Antibody substitutions against an HK97 gp10 family phage protein

The target, an HK97 gp10 family phage protein from unclassified Betaproteobacteria: MINFEEKRAAAAAHIRRTVDEVLKVAQSARASAMVAGGSKPHVSISKQVSDLNDAYFRAMLSGIEFATRGHFDHGRESYGFTEWILRGRLVDVTVRAKQGDPG

The starting binder, an antibody Fv: VH: QVQLQQPGAELVKPGASVRLSCKASGYTFTLGVMYWVRQRPGQGLQSIGGIFPWNGKSNFNERFKTKATLTVDKSSSIAYLQLNSLTSEDSAVYYCTRWVLLEGGKGFDYWGQGTLVTVSA VL: DIQMTQTTSSLSASLGDRVTISCRASQDISNDLNWYQQKPDGTVKLLIYYTSNLYSGVSSRFSGSGSGTDYSLTIKNLEQEDIATYFCQQLLSDPYTFGGGTKLEIK

In silico complex, binder last:
Amino acid sequence: MINFEEKRAAAAAHIRRTVDEVLKVAQSARASAMVAGGSKPHVSISKQVSDLNDAYFRAMLSGIEFATRGHFDHGRESYGFTEWILRGRLVDVTVRAKQGDPG
Amino acid sequence: QVQLQQPGAELVKPGASVRLSCKASGYTFTLGVMYWVRQRPGQGLQSIGGIFPWNGKSNFNERFKTKATLTVDKSSSIAYLQLNSLTSEDSAVYYCTRWVLLEGGKGFDYWGQGTLVTVSA
Amino acid sequence: DIQMTQTTSSLSASLGDRVTISCRASQDISNDLNWYQQKPDGTVKLLIYYTSNLYSGVSSRFSGSGSGTDYSLTIKNLEQEDIATYFCQQLLSDPYTFGGGTKLEIK
């Protein structure tokens, strides 16, 4: 007996909960985060790390995959940072890591 | 040394519930996602679902959504799998395993020894 | 769900041999494919992740290859400790499904 209005509200709530879970993981890892609007939210996360193999940093990435049921690519190096992109069903996430520089 | 400790066996009656434990050591429990995997006799491995101890949030393989409940005790570093309304088809070995992002990929890098659940009338 | 097929359920080989174990996915899994070893006592270890990356501490006698839907694990210079069942697993889409396993015996 669920009408379309209830289905829309449930879907929007699910998206919001997913964004909130991603933001909580980033906050716990002391990363900066920004959310862009639209029908499919995009969360941009930035963190300065001493080592890309740092256990807390990699745990942050794993926690985001779990929250979104999405999968990060294996990372791309650019000048000054490494970037991981996750294209989830409900939410997209980009994580950028800068090694060694104070923000 | 990462270790996931599971009891060796559980004997239960049909219709009952059982709660299986997985004690983690050698890493920060809240930073690793924990998955559960079932292996029926003579068969392959089947993912049940996972839980992130940081926030207690769980995901399930759709086939197990009503059969299984996942919880954690963060203070003891223990993950739990509860199985409900047991039948003989639930007789299997149940593994806990840690899911991690690796350099260039991901995987289940550490596994418990498994708990043999036997459902017998 | 993505189905993973290992058509060879068991294999016999001699010490020192090279063997190849095949795994096929029901759709393109973009190299997101792992290999696991399950010893007779039930102990499970990660061997290879993302098609060809050797997990830390795993012997270089193990190697993986493939793309698209077709993947393989190669074990060279077989040793007694390689007696086990080998499983592939896709990690492209949850639920992360496993192949049925290939049991390796050494004569």

Binder residues carry HC or LC for heavy or light chain, and residues without that label are the target's. Numbering runs sequentially along each chain. The site is mostly helical: the heavy chain surrounds F66 and reaches across S62 and A59 to S28 and E21, while the light chain meets a loop bearing R69 and H71. All structures and effects here come from computation rather than experiment.

1. Does HC N59L hurt or help binding to the target? Prediction: It hurts, so the start remains the running best. In CDR-H2, HC N59 lies against F66 and R69 and hydrogen-bonds to the F66 backbone. The candidate cannot be placed reliably on the target, perhaps because leucine, though similar in size, cannot make that bond.

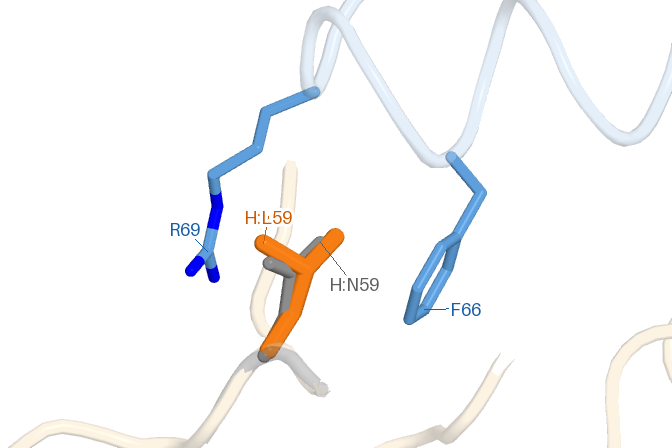
HC N59L overlaid on the earlier pose near F66 and R69, with the old side chain gray, the new one orange and target residues blue. Each close-up shows one of several predicted models, with close polar atoms joined by dashes; the text counts only contacts that most of the models share.

2. Is binding gained or reduced with HC W54G? Prediction: Reduced. This CDR-H2 tryptophan rests on S28 and hydrogen-bonds to it. Glycine removes the whole side chain and makes the loop more flexible, and either change could explain why no dependable pose emerges.

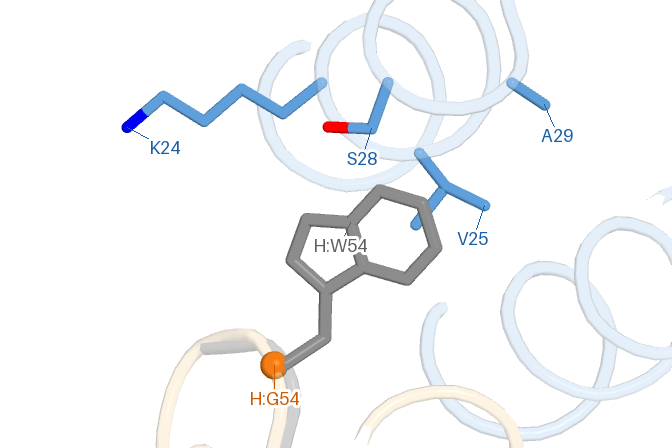
HC W54G overlaid on the earlier pose, beside K24, V25, S28 and A29.

3. Would HC L31S compromise the binder's hold? Prediction: Yes, it likely would. HC L31, in CDR-H1, covers Y56 and A59, a greasy patch of helix. With serine the binding geometry becomes uncertain, probably because a short, polar side chain covers that patch poorly.

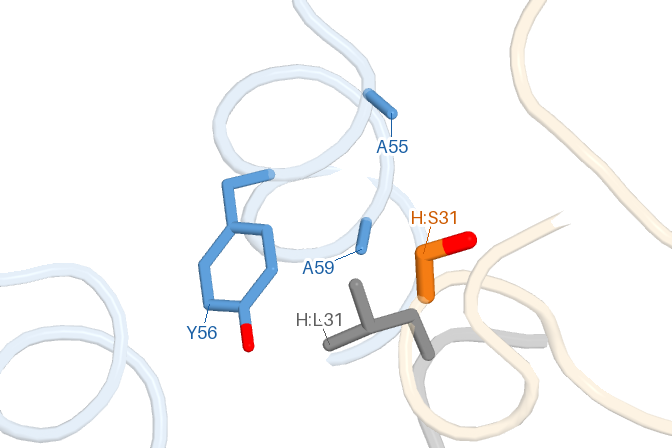
HC L31S with A55, Y56 and A59.

4. What would you expect from HC V100S? Prediction: Weaker binding, most likely. This CDR-H3 valine only grazes S62, so its contacts hardly explain why the candidate lacks a convincing pose. It may help shape the loop for its neighbours HC W99 and HC L101, which do engage the target.

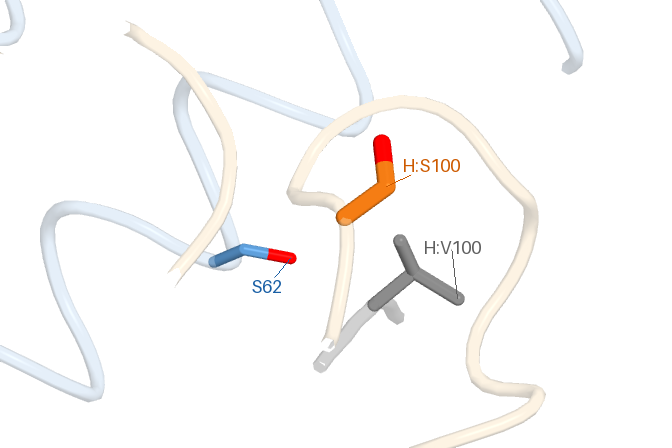
HC V100S overlaid on the earlier pose, near S62.

5. What happens to affinity when HC W54L is introduced? Prediction: Affinity falls. Leucine keeps this CDR-H2 position hydrophobic, yet the pose is unreliable, as with glycine. Greasiness alone seems insufficient near S28, where tryptophan offers both a broad ring and a hydrogen-bond donor.

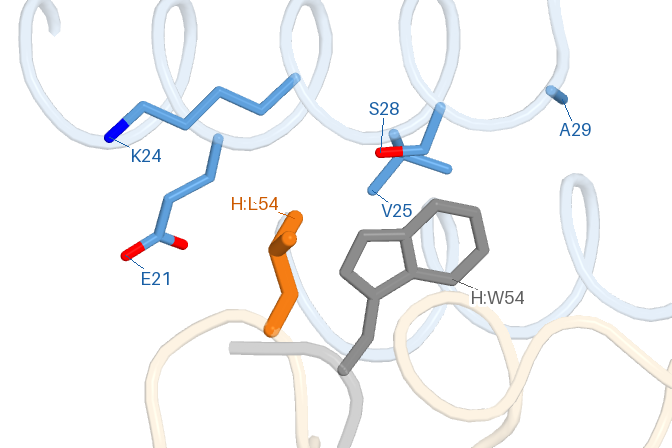
HC W54L with E21, K24, V25, S28 and A29.

6. Could HC S58N give the binder a tighter hold? Prediction: No, a looser one. The CDR-H2 serine just brushes F66, and with asparagine the binder's placement is unclear. So slight a contact offers no explanation, though the larger amide might disturb the loop.

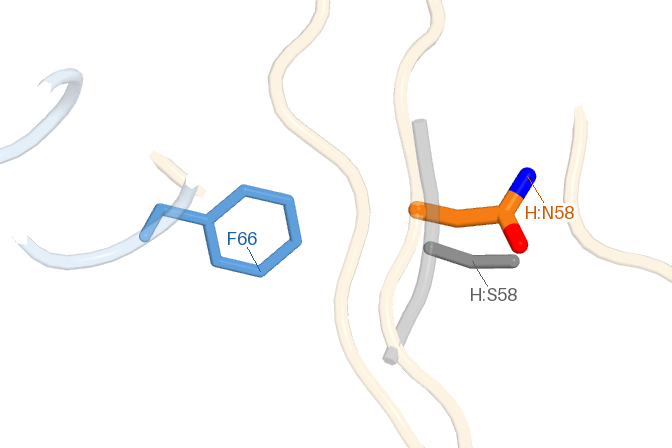
HC S58N beside F66.

7. Does HC Y35F hurt or help binding? Prediction: It hurts. HC Y35, in CDR-H1, sits against F66, whereas the phenylalanine candidate yields no trustworthy pose. Only the hydroxyl is removed, so we can infer that it matters, possibly by positioning the ring or nearby binder residues.

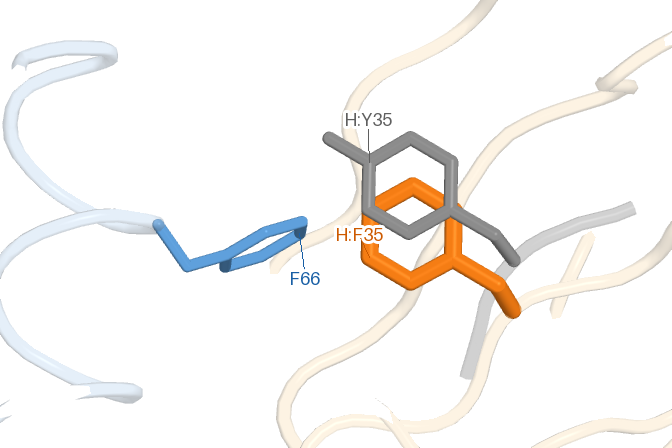
HC Y35F beside F66.

8. Is binding gained or reduced with HC V33I? Prediction: Gained, and this candidate replaces the start as the running best. Valine and isoleucine both touch S62 and F66 from CDR-H1, but the extra carbon plausibly fills the space more snugly. HC W54 also picks up contacts with A29 and A59.

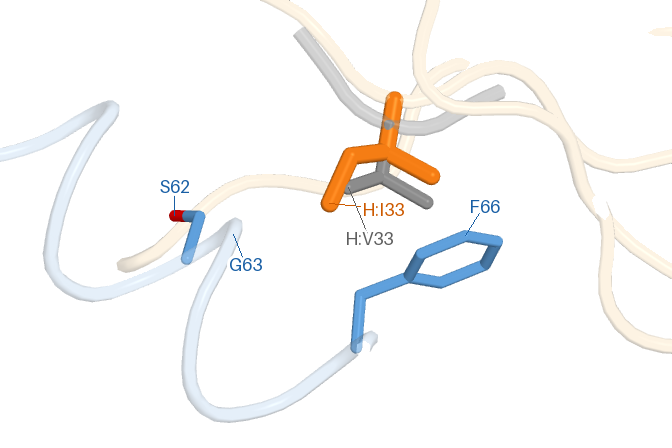
HC V33I with S62, G63 and F66.

9. Would LC D32Y compromise the hold on the target? Prediction: Unlikely; the hold probably tightens greatly, and the substitution joins the running best. The CDR-L1 aspartate hydrogen-bonds to H71, while tyrosine lies against it instead. This histidine appears to prefer a broad aromatic neighbour here to a small charge that is costly to strip of water.

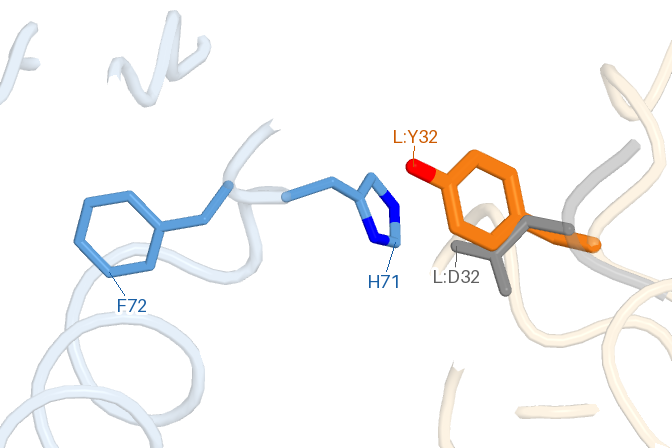
LC D32Y with H71 and F72.

10. What would you expect if HC N59E were applied? Prediction: Likely weaker binding than the running best. Glutamate still touches F66 and R69, and both it and LC D94 gain salt bridges to R69, but the hydrogen bond to the F66 backbone disappears. Taken with the leucine result, this suggests that asparagine's bond is worth more than the added charge pairing.

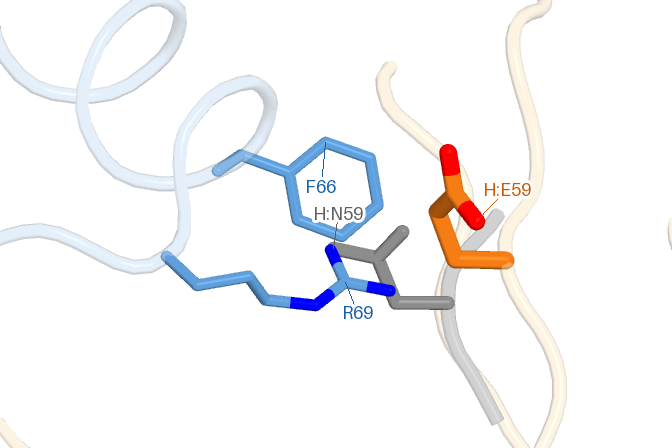
HC N59E with F66 and R69.

11. What happens to affinity with HC S58T? Prediction: It holds about steady, so serine stays. Threonine likewise only skims F66. Elsewhere, HC K57 gains contact with F66 and LC Y50 loses contact with H74. Keeping a small hydroxyl side chain may be why threonine is tolerated where asparagine is not.

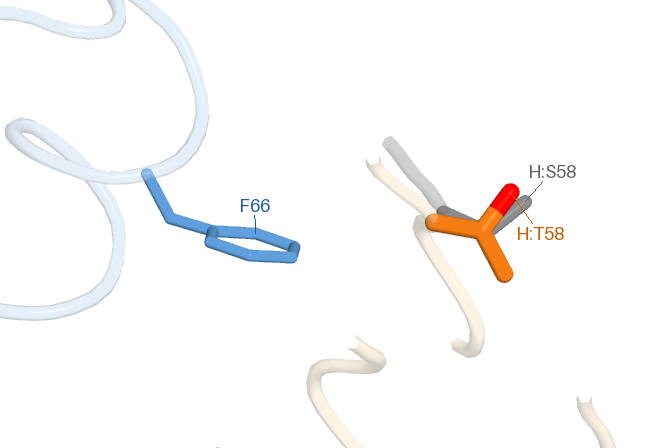
HC S58T beside F66.

12. Could HC G50H tighten the hold? Prediction: No, it becomes far looser, and glycine stays. HC G50, in CDR-H2, makes only glancing contact with F66, and histidine leaves no credible pose. Glycine probably provides room for F66 and the binder side chains around it, which an added ring would crowd.

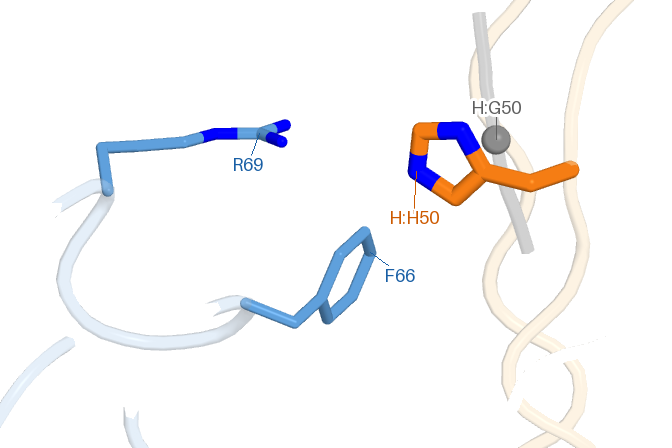
HC G50H with F66 and R69.

13. Does LC L92I hurt or help binding? Prediction: Neither, so the running best stands. Both residues touch H71 from CDR-L3 and hydrogen-bond to it through their own backbone, which may explain why the branching matters little. LC Y32 adds a hydrogen bond to the F72 backbone without evident benefit.

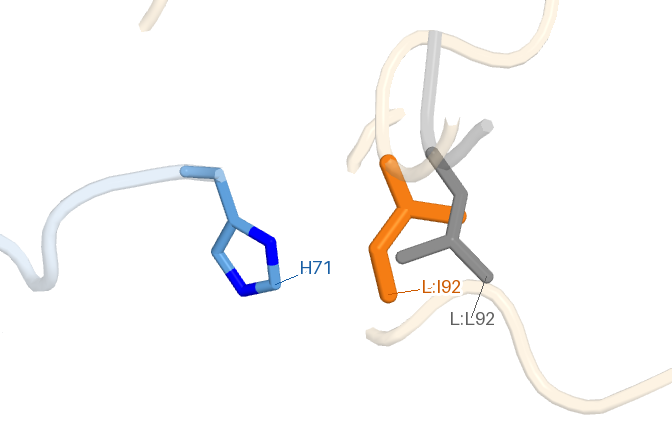
LC L92I beside H71.

14. Is binding gained or reduced with HC K57I? Prediction: Gained, and the substitution enters the running best. Just before this change, the CDR-H2 lysine touches E21 without the salt bridge it has in the start. Isoleucine meets E21, K24 and F66, suggesting that a compact hydrophobe suits the ring and the carbon stems of the charged residues. HC N55 now touches K24 and bonds to it through its own backbone, and HC K106 hydrogen-bonds to the G70 backbone, while LC Y50 leaves H74.

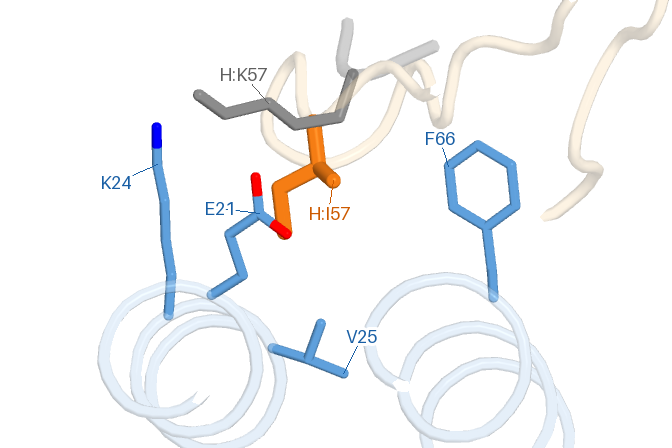
HC K57I with E21, K24, V25 and F66.

15. Would HC E103Y compromise the binder's hold? Prediction: Unlikely; it probably stays the same, and the substitution is not kept. The CDR-H3 glutamate has no lasting target contact, whereas tyrosine hydrogen-bonds to N53 and leans on R58. Why these additions bring no gain is unclear, though contacts at the rim may merely replace those with water.

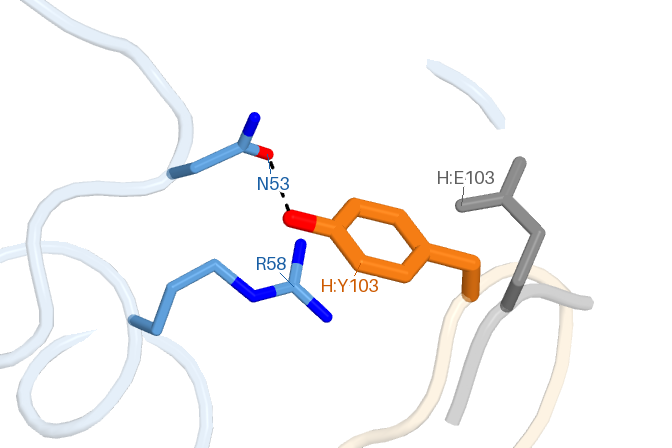
HC E103Y with N53 and R58.

The best design overall is HC V33I + HC K57I + LC D32Y, predicted to bind far better than the start: VH: QVQLQQPGAELVKPGASVRLSCKASGYTFTLGIMYWVRQRPGQGLQSIGGIFPWNGISNFNERFKTKATLTVDKSSSIAYLQLNSLTSEDSAVYYCTRWVLLEGGKGFDYWGQGTLVTVSA VL: DIQMTQTTSSLSASLGDRVTISCRASQDISNYLNWYQQKPDGTVKLLIYYTSNLYSGVSSRFSGSGSGTDYSLTIKNLEQEDIATYFCQQLLSDPYTFGGGTKLEIK

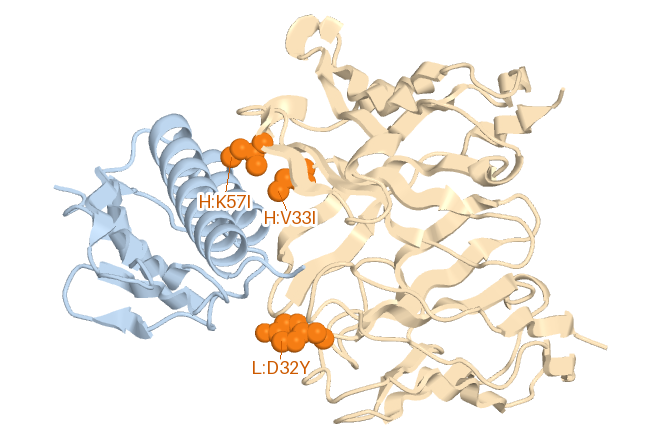
The whole final complex, with the target pale blue, the binder pale orange and the side chains of HC V33I + HC K57I + LC D32Y as orange spheres.

So what does this target want? The predictions favor a close, mostly hydrophobic enclosure for F66, with isoleucines at HC 33 and HC 57, tyrosine at HC 35 and glycine leaving room at HC 50. HC F52 and HC W99 also line it, though neither is varied here. Along the helices they favor leucine at HC 31, the full tryptophan ring at HC 54, and asparagine at HC 59 to bond with the F66 backbone. At H71 they favor tyrosine over aspartate at LC 32, the largest single predicted gain.

They argue against trimming those side chains, crowding F66, or trading its backbone hydrogen bond for a salt bridge. They also favor keeping valine at HC 100 and a small hydroxyl residue at HC 58, although both scarcely meet the target.